The starting design was a nanobody modelled against sn-1-specific diacylglycerol lipase ABHD11, which it met mainly through its CDR3 loop. Every structure and outcome here came from computation, and none was measured in an assay.

Target sequence: MLLNYQYDQAQDSHGTQKATLVLIHGLFGSLSNLGIIAREFQGKFNLLQIDVRNHGHSAHSDEMNYQLMAQDVLQTLDHLNIEKFIAIGHSMGGKIAMKLADLAQDRMQKMIVLDMTPFAYQENHHDQIFKALSAVENAQIESRKEATEIMRQYLKEEMVIQFLLKSFSKGKWLFNVQALFNHYADILSWENQQVNPIPALFIKGGNSPYISKAEHFSAIETQFSHSQVKVIEQVGHWLHAEKPAVVNQMISGFIE

Starting design: EVQLVESGGGLVQPGRSLTLSCAASGFTFSETEMGWYRQAPGKQRELVAAIDSGRTDYADSVKGRFTISRDNAKNSIYLQMNSLRPEDTALYYCAAIEGWLFGRMYWGQGTQVTVSS

This is the structural model for those sequences.
């Protein structure tokens, strides 16, 4: 499918074409989630921010897997006549970038993955997010304050609640709750790929569990032969929101 | 508020045993993945053992010597460390993982284990 996007082209006074960064958000997110990164590189790169299928203002579908999500990104790139690019993905968006590296071959020049690995994580049955989302939807309310109060009955962390509510508009979720529920196990999972020599930077949050075990590091090493892993201490899964300057410096050092 | 309190560290001779304990509060213990991590001087913190719903995982360097267990009635995890080596000298941390979307690890203050001949 053609994704909803924001495309900012960079030009200099000499007409030199700039390289393109493709920014891919995580689960329950939207194209604005990586805005901190986009703003840092504005004017230095062409910037493509996308809404993944079933998110933001992109179309809803009952079909969702990494093959289809990566194909959507390629279709959107082709629509914009973007031949070569660098991908930056957070969480689920990192897995989309890793699948895209396989499909796009030489078109994808470098990859940055924020706090994710090419590893099949297991579903956490403590996750109350879908119950919270359904409770808000069933309440038939439009007030963000009322939605917040309902969500607090299911979720303990205010930061998670406020993140989800960024997609609550006029009494409705912009993301497709049912489709995401039906595909949640697949979104956490991964089918191993043949080794890819793409230059890859993985940035982990020091307090995040996503890159915290030997099997997570092994998944990176066995699937990406030119990878490096950098750690930002004392941050969690949302490292680009918690320490944006450090994340942006690491990205800049890798792509410039 | 999540709280993790380690105990049972100390100085021991090589070949001896220790049991570490971690008391947990502030979350649904029986449904939360728990683990032991260690940090030796000048080294990165590394996983020693993890336990989640009856499934366990061990670092290769401790397999066959260390055993993780959990007691849901006491909201506690344990690390039985047998056949201790000087290389096991480290600060040992209890860890809990809460939530998937924000994927957050909580840490105790740690308990020192020193293996010296």
């Amino acid at each position: 499918m053609l994704l909803n996007y924001q495309y900012d082209q960079a030009q200099d006074s000499h007409g030199t074409q700039k390289a393109t960064l493709v920014l891919i958000h995580g689960l329950f997110g939207s194209l604005s989630n990586l805005g901190i990164i986009a703003r840092e590189f504005q004017g230095k790169f062409n910037l493509l921010q996308i809404d993944v299928r079933n998110h933001g203002h992109s179309a809803h579908s009952d079909e969702m897997n990494y093959q289809l999500m990566a194909q959507d990104v390629l279709q959107t790139l082709d629509h914009l006549n973007i031949e070569k690019f660098i991908a930056i993905g957070h969480s689920m968006g990192g897995k989309i970038a890793m699948k895209l590296a396989d499909l796009a071959q030489d078109r994808m020049q470098k990859m940055i993955v924020l706090d994710m690995t090419p590893f099949a994580y297991q579903e956490n049955h403590h996750d109350q997010i879908f119950k919270a989302l359904s409770a808000v939807e069933n309440a038939q309310i439009e007030s963000r304050k009322e939605a917040t109060e309902i969500m607090r009955q299911y979720l303990k962390e205010e930061m998670v609640i406020q993140f989800l509510l960024k997609s609550f508009s006029k009494g409705k979720w912009l993301f497709n709750v049912q489709a995401l529920f039906n595909h949640y196990a697949d979104i956490l999972s991964w089918e191993n790929q043949q080794v890819n020599p793409i230059p890859a930077l993985f940035i982990k949050g020091g307090n995040s569990p996503y890159i915290s075990k030997a099997e997570h590091f092994s998944a990176i090493e066995t699937q990406f032969s030119h990878s490096q892993v950098k750690v930002i201490e004392q941050v969690g899964h949302w490292l680009h929101a918690e320490k944006p300057a450090v994340v942006n410096q690491m990205i800049s050092g890798f792509i410039e | 508020e999540v709280q993790l309190v380690e105990s049972g560290g100390g100085l021991v001779q090589p070949g001896r045993s220790l049991t570490l304990s971690c008391a947990a509060s502030g979350f649904t213990f029986s449904e939360t993945e728990m683990g032991w991590y260690r940090q030796a001087p000048g080294k990165q913190r590394e996983l020693v053992a993890a336990i989640d719903s009856g499934r366990t995982d061990y670092a290769d360097s401790v397999k066959g010597r260390f055993t993780i267990s959990r007691d849901n009635a006491k909201n506690s995890i344990y690390l039985q460390m047998n056949s201790l080596r000087p290389e096991d000298t480290a600060l040992y941390y209890c860890a809990a993982i809460e939530g998937w979307l924000f994927g957050r690890m909580y840490w105790g203050q740690g308990t020192q284990v020193t293996v010296s001949s």

Residues are numbered sequentially along each chain, not by an antibody scheme. In CDR3, L101 and F102 lay against a hydrophobic patch formed by target F28, I129, V160, F163 and W238. Binder I97, W100, M105 and W107 met the target loop running from N207 to S212. Farther out, binder E33 formed a salt bridge with target K213, while binder D57 and E98 each sat near a target glutamate. Each new design was made from the best so far, the incumbent, and compared with it.

The first edit was E to S at position 31, in CDR1, where the glutamate had rested on target H126 and hydrogen-bonded to it. The design scored level with the start, which remained the incumbent. Serine still touched H126 but made no hydrogen bonds to it, suggesting that those bonds contributed little.

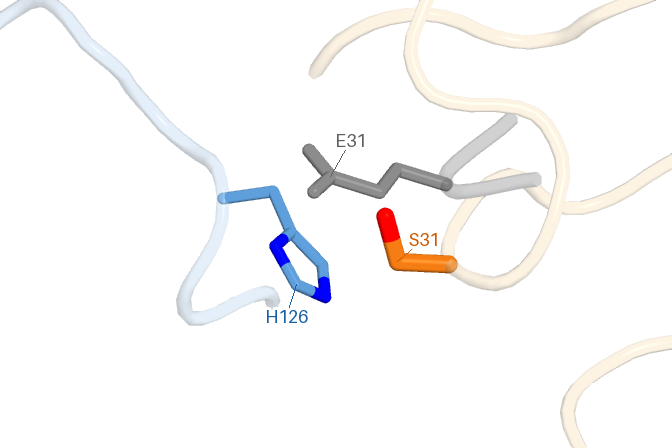
E to S at position 31 beside target H126, with the old side chain in gray, the new one in orange and the target in blue. Each close-up shows one of several predicted models, with close polar atoms joined by dashes; a bond that most other predictions lack is treated as absent in the text.

The second design paired F to D at position 27 with F to N at position 102. Binder F27 had no steady target contact, whereas F102 lay against target V160, F163 and W238. The pair was predicted to impair binding severely and was dropped. No reliable pose emerged. Removing an aromatic ring from the hydrophobic patch was a plausible cause, but the aspartate could also have disturbed the nanobody's own CDR1.

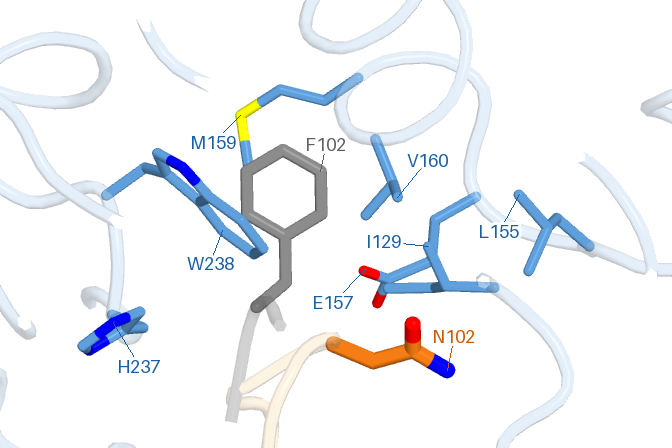
F to N at position 102, with target residues including M159, V160 and W238.

Next came G to W at position 99, where glycine had only grazed target N124. This design scored above the start and became the incumbent. The indole lay against target Y121, H125, P209 and Y210, probably filling an empty space whose lining of rings suited a broad aromatic side chain.

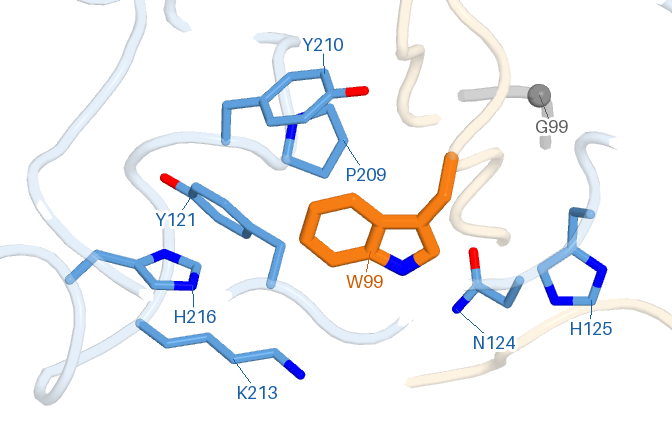
G to W at position 99 among target Y121, H125, P209 and Y210.

With W99 in place, R to Y at position 104 replaced an arginine that had brushed target N207 and P209. The edit was predicted to improve binding and was carried forward. Tyrosine hydrogen-bonded to target N207 and rested on N207 and G236, its rigid ring and hydroxyl apparently fitting this loop surface better than a flexible, charged chain. Binder L101, F102 and M105 also gained contacts with target W238, E157 and S212, respectively.

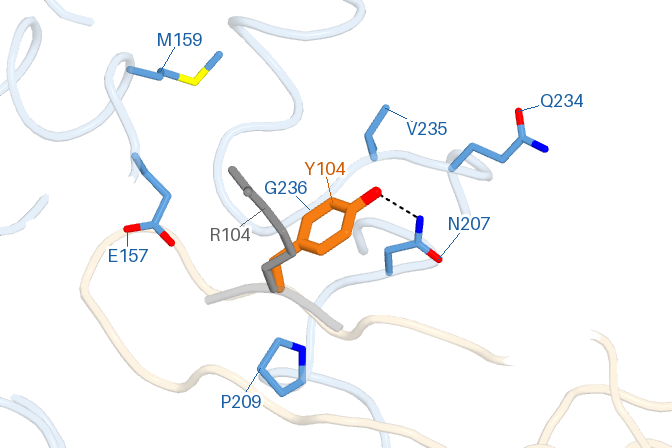
R to Y at position 104 near target N207, P209 and G236.

The edit W to G at position 100 removed a tryptophan that by then only skimmed target H125, I129 and Y210. It was expected to help, and the design took over as incumbent. Glycine hydrogen-bonded through its backbone to target Y210. Binder W99 gained packing on target H125 and binder F102 on target F163, although the neighboring contacts that had arrived with Y104 were lost. Shedding an underused ring may have let the loop settle more comfortably.

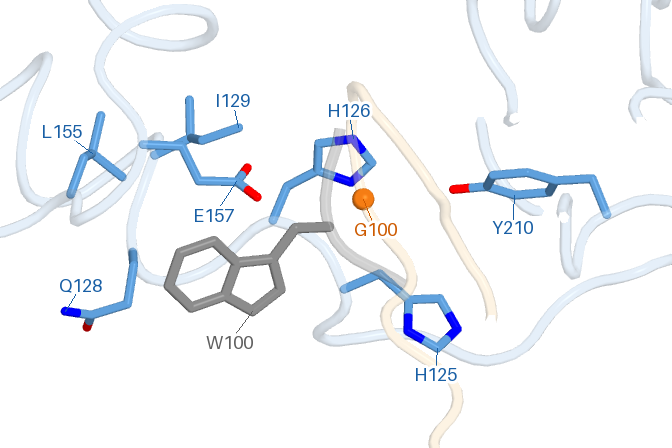
W to G at position 100 near target H125, I129 and Y210.

Another design made the edit M to S at position 105. Methionine had lain along target N207, S208 and P209, with a main-chain hydrogen bond to N207. The design scored below the incumbent, so methionine stayed. Serine kept that bond and added others to N207, but lost the packing, and several contacts outside CDR3 shifted. The extra hydrogen bonds seemingly could not replace nonpolar bulk.

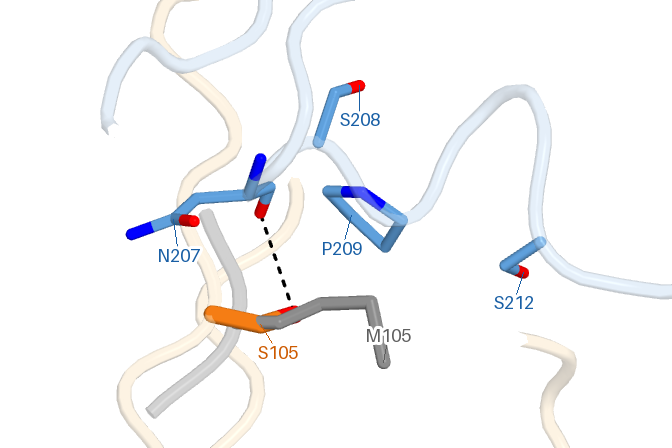
M to S at position 105 beside target N207, S208 and P209.

In CDR2, D to E at position 57 lengthened an acidic side chain that sat near target E215. The edit was predicted to be harmless but no help, and was not kept. Glutamate reached target K213 and formed a salt bridge, yet remained close to E215, so repulsion may have offset the gain.

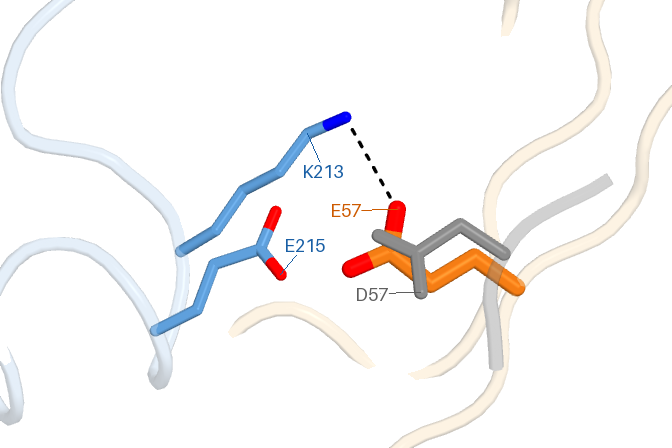
D to E at position 57 with target K213 and E215.

G to R at position 100 was then combined with Y to S at position 104. Glycine had bonded to target Y210, and tyrosine had engaged target N207 and G236. This design scored far below the incumbent and was discarded. Arginine kept the backbone bond, touched target D127 and formed a salt bridge with target E157, but serine hardly reached the target. Binder I97 also lost target P209, and binder W99 lost Y210. The missing ring, renewed bulk at position 100, or both could have been responsible.

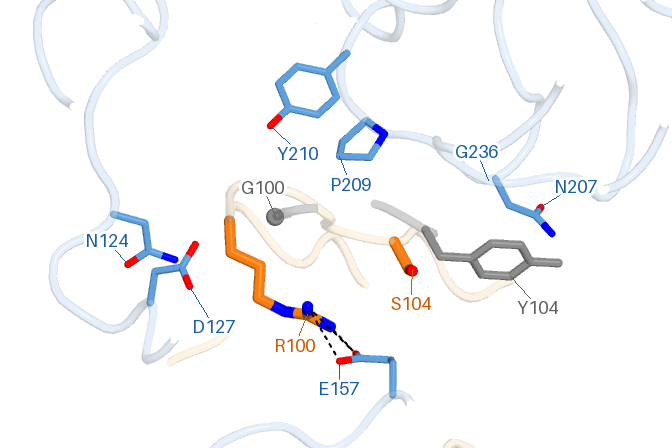
G to R at position 100 and Y to S at position 104, with target D127, E157, N207 and Y210.

A single edit, Y to G at position 104, removed the same tyrosine from target N207 and G236. It was expected to hurt, and the incumbent stood. Like arginine and serine before it, glycine made only glancing contact with target N207 and P209. This supported the inference that the tyrosine's packing and hydrogen bond mattered in their own right.

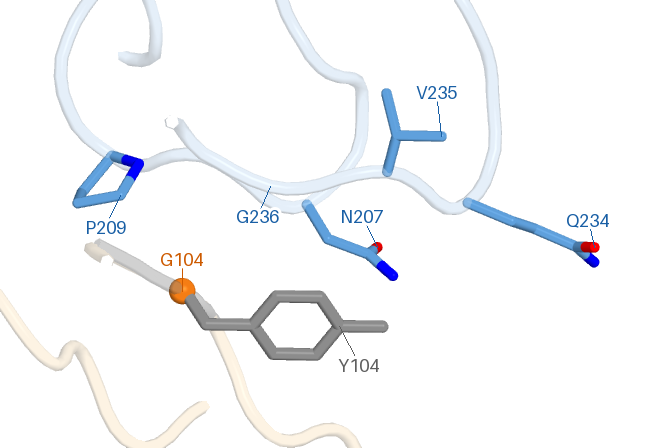
Y to G at position 104 near target N207, P209 and G236.

The edit L to I at position 101 altered a leucine that nestled against target I129, F163 and L164, with its backbone bonded to target H126. Predicted binding was essentially unchanged, and leucine was retained. Isoleucine held the same nonpolar partners, added target F28 and made its backbone bond to target W238 instead. The patch appeared to accept either aliphatic shape.

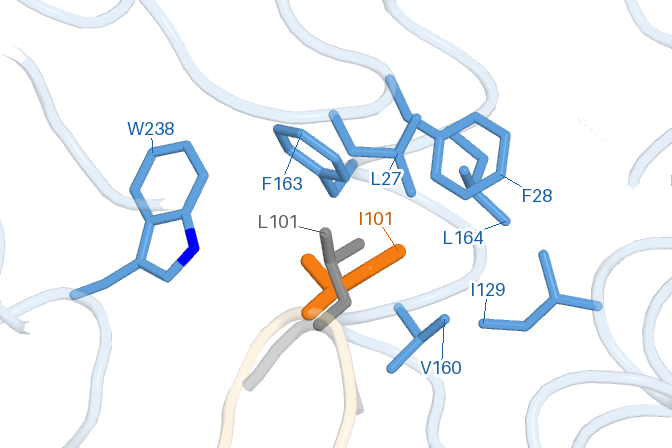
L to I at position 101 among target F28, I129, F163, L164 and W238.

G to L at position 103 added a side chain where glycine had made a main-chain hydrogen bond with target H237. The edit was predicted to be very harmful and was rejected. The nanobody could not be placed with confidence, so there were no new contacts to read. With the two backbones so close, there was probably too little room for leucine.

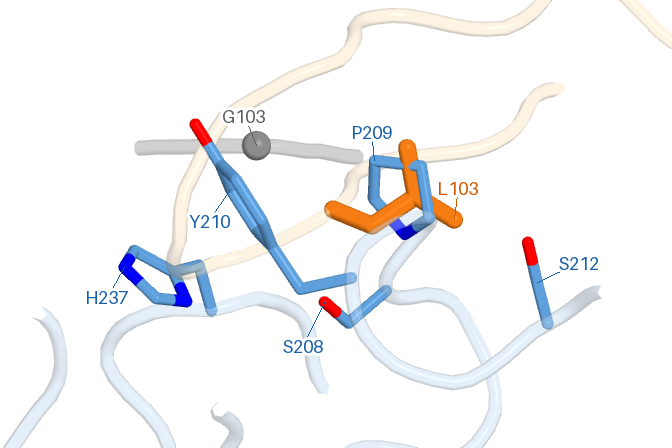
G to L at position 103, laid onto the incumbent's pose, near target P209, Y210 and H237.

Back at the hydrophobic patch, L to Y at position 101 replaced the leucine lying on target I129, F163 and L164. The design scored below the incumbent and was set aside. Tyrosine reached more widely, touching target L27, F28, V160 and W238 and hydrogen-bonding to the L27 backbone. However, neither it nor binder F102 now packed against F163. The larger, more polar ring may have spoiled the fit of the pair despite its added contacts.

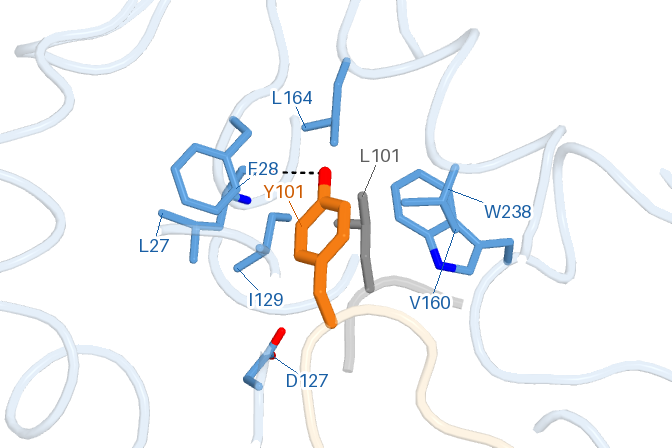
L to Y at position 101 among target L27, F28, I129, V160 and W238.

The edit G to A at position 103 put a methyl group on the residue bonded to target H237. It was predicted to be neutral, and glycine stayed. Alanine preserved the main-chain bond and touched target P209 and Y210. Taken with the leucine result, this suggested room for a very small side chain but no reward for one.

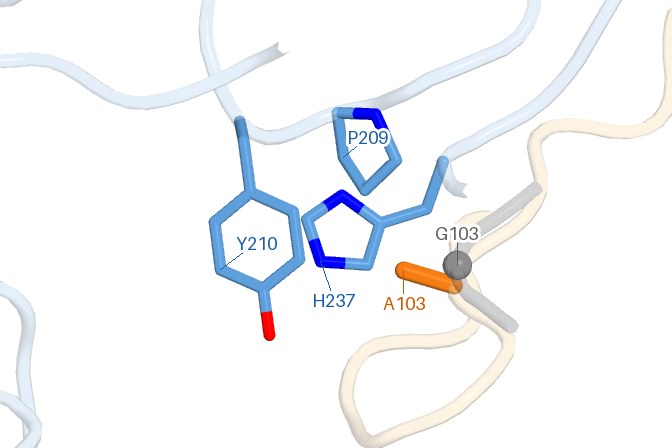
G to A at position 103 with target P209, Y210 and H237.

W to Q at position 99 exchanged the indole that lay among target Y121, H125, P209 and Y210 for an amide. The edit was predicted to impair binding and was not adopted. Glutamine made only faint contacts, and binder I97 lost target P209 amid other shifts. Since glycine and glutamine both fell short of tryptophan, the site likely rewarded a large, flat surface.

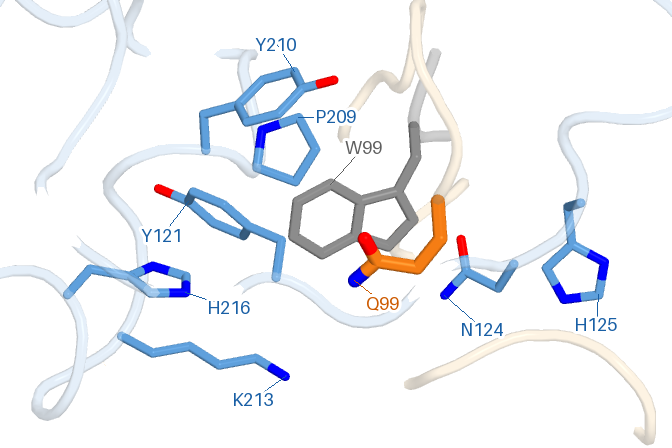
W to Q at position 99 among target Y121, H125, P209 and Y210.

E to K at position 98 came together with M to I at position 105. The glutamate had sat near the like charge of target E157, and the methionine along target N207, S208 and P209. The design scored above the incumbent and replaced it. Lysine formed a salt bridge with E157, while isoleucine kept the methionine's contacts. Elsewhere, binder E31 paired with target K156, and framework Q44 and E46 met target F217 and A214, while binder E33 lost its bridge to target K213. Turning repulsion into attraction was a reasonable explanation, but neither edit was tested alone.

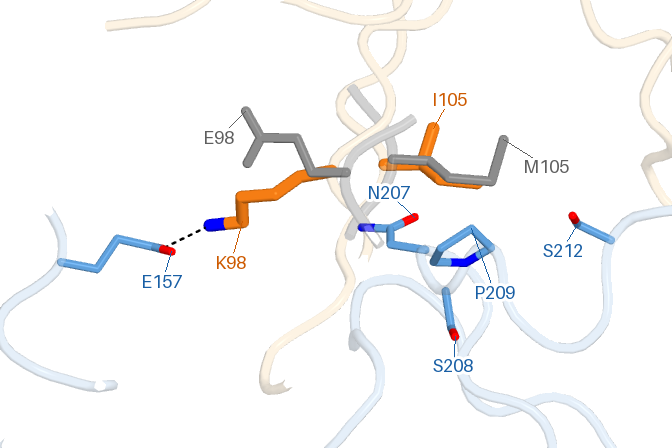
E to K at position 98 and M to I at position 105, with target E157, N207, S208 and P209.

On that background, L to H at position 101 changed a leucine now touching target F28, I129, F163 and L164. The edit was expected to hurt, so leucine remained. Histidine lay against target F28, F163 and W238 but lost I129 and L164, and the newly gained contacts outside CDR3 disappeared. As with tyrosine, a ring bearing polar atoms seemed to suit this patch less well than an aliphatic chain.

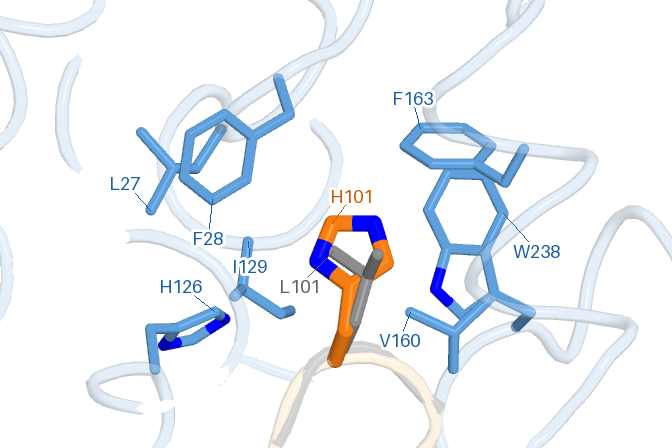
L to H at position 101 among target F28, I129, F163 and W238.

The best design overall carried E to K at position 98, G to W at position 99, W to G at position 100, R to Y at position 104 and M to I at position 105. It scored far above the start, and its interface was predicted with confidence.

Final design: EVQLVESGGGLVQPGRSLTLSCAASGFTFSETEMGWYRQAPGKQRELVAAIDSGRTDYADSVKGRFTISRDNAKNSIYLQMNSLRPEDTALYYCAAIKWGLFGYIYWGQGTQVTVSS

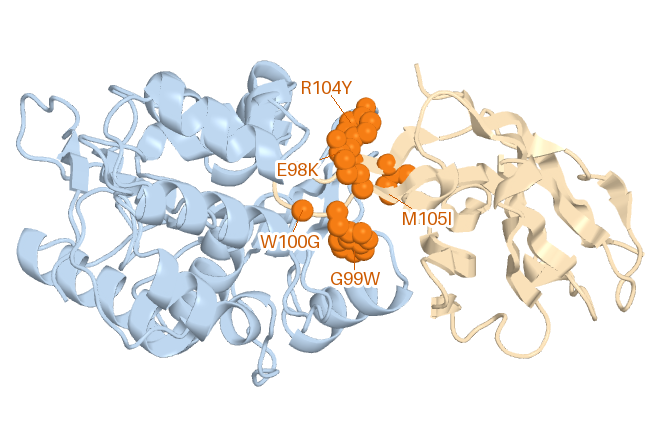
The whole final complex, with the target in pale blue, the binder in pale orange and the side chains that differ from the start as orange spheres.

Against this target, the predictions favored an interface carried by CDR3. They preferred tryptophan at position 99, against target Y121, H125, P209 and Y210, and tyrosine at position 104, against target N207 and G236. The hydrophobic patch suited leucine or isoleucine at position 101, alongside phenylalanine at 102, although the latter was only replaced as part of a pair. Position 105 favored a nonpolar side chain along target N207 to P209. Between these anchors, small residues fared best: glycine at 100 and glycine or alanine at 103, whose backbones bonded to target Y210 and H237. Lysine at 98, facing target E157, belonged to a favorable pair of edits.

The predictions argued against bulk at position 103 and probably at 100, tyrosine or histidine at 101, and trading the packing at 99, 104 or 105 for smaller side chains. The edits at positions 31 and 57 made little difference, and added hydrogen bonds or salt bridges did not rescue predicted binding when close packing in CDR3 was lost.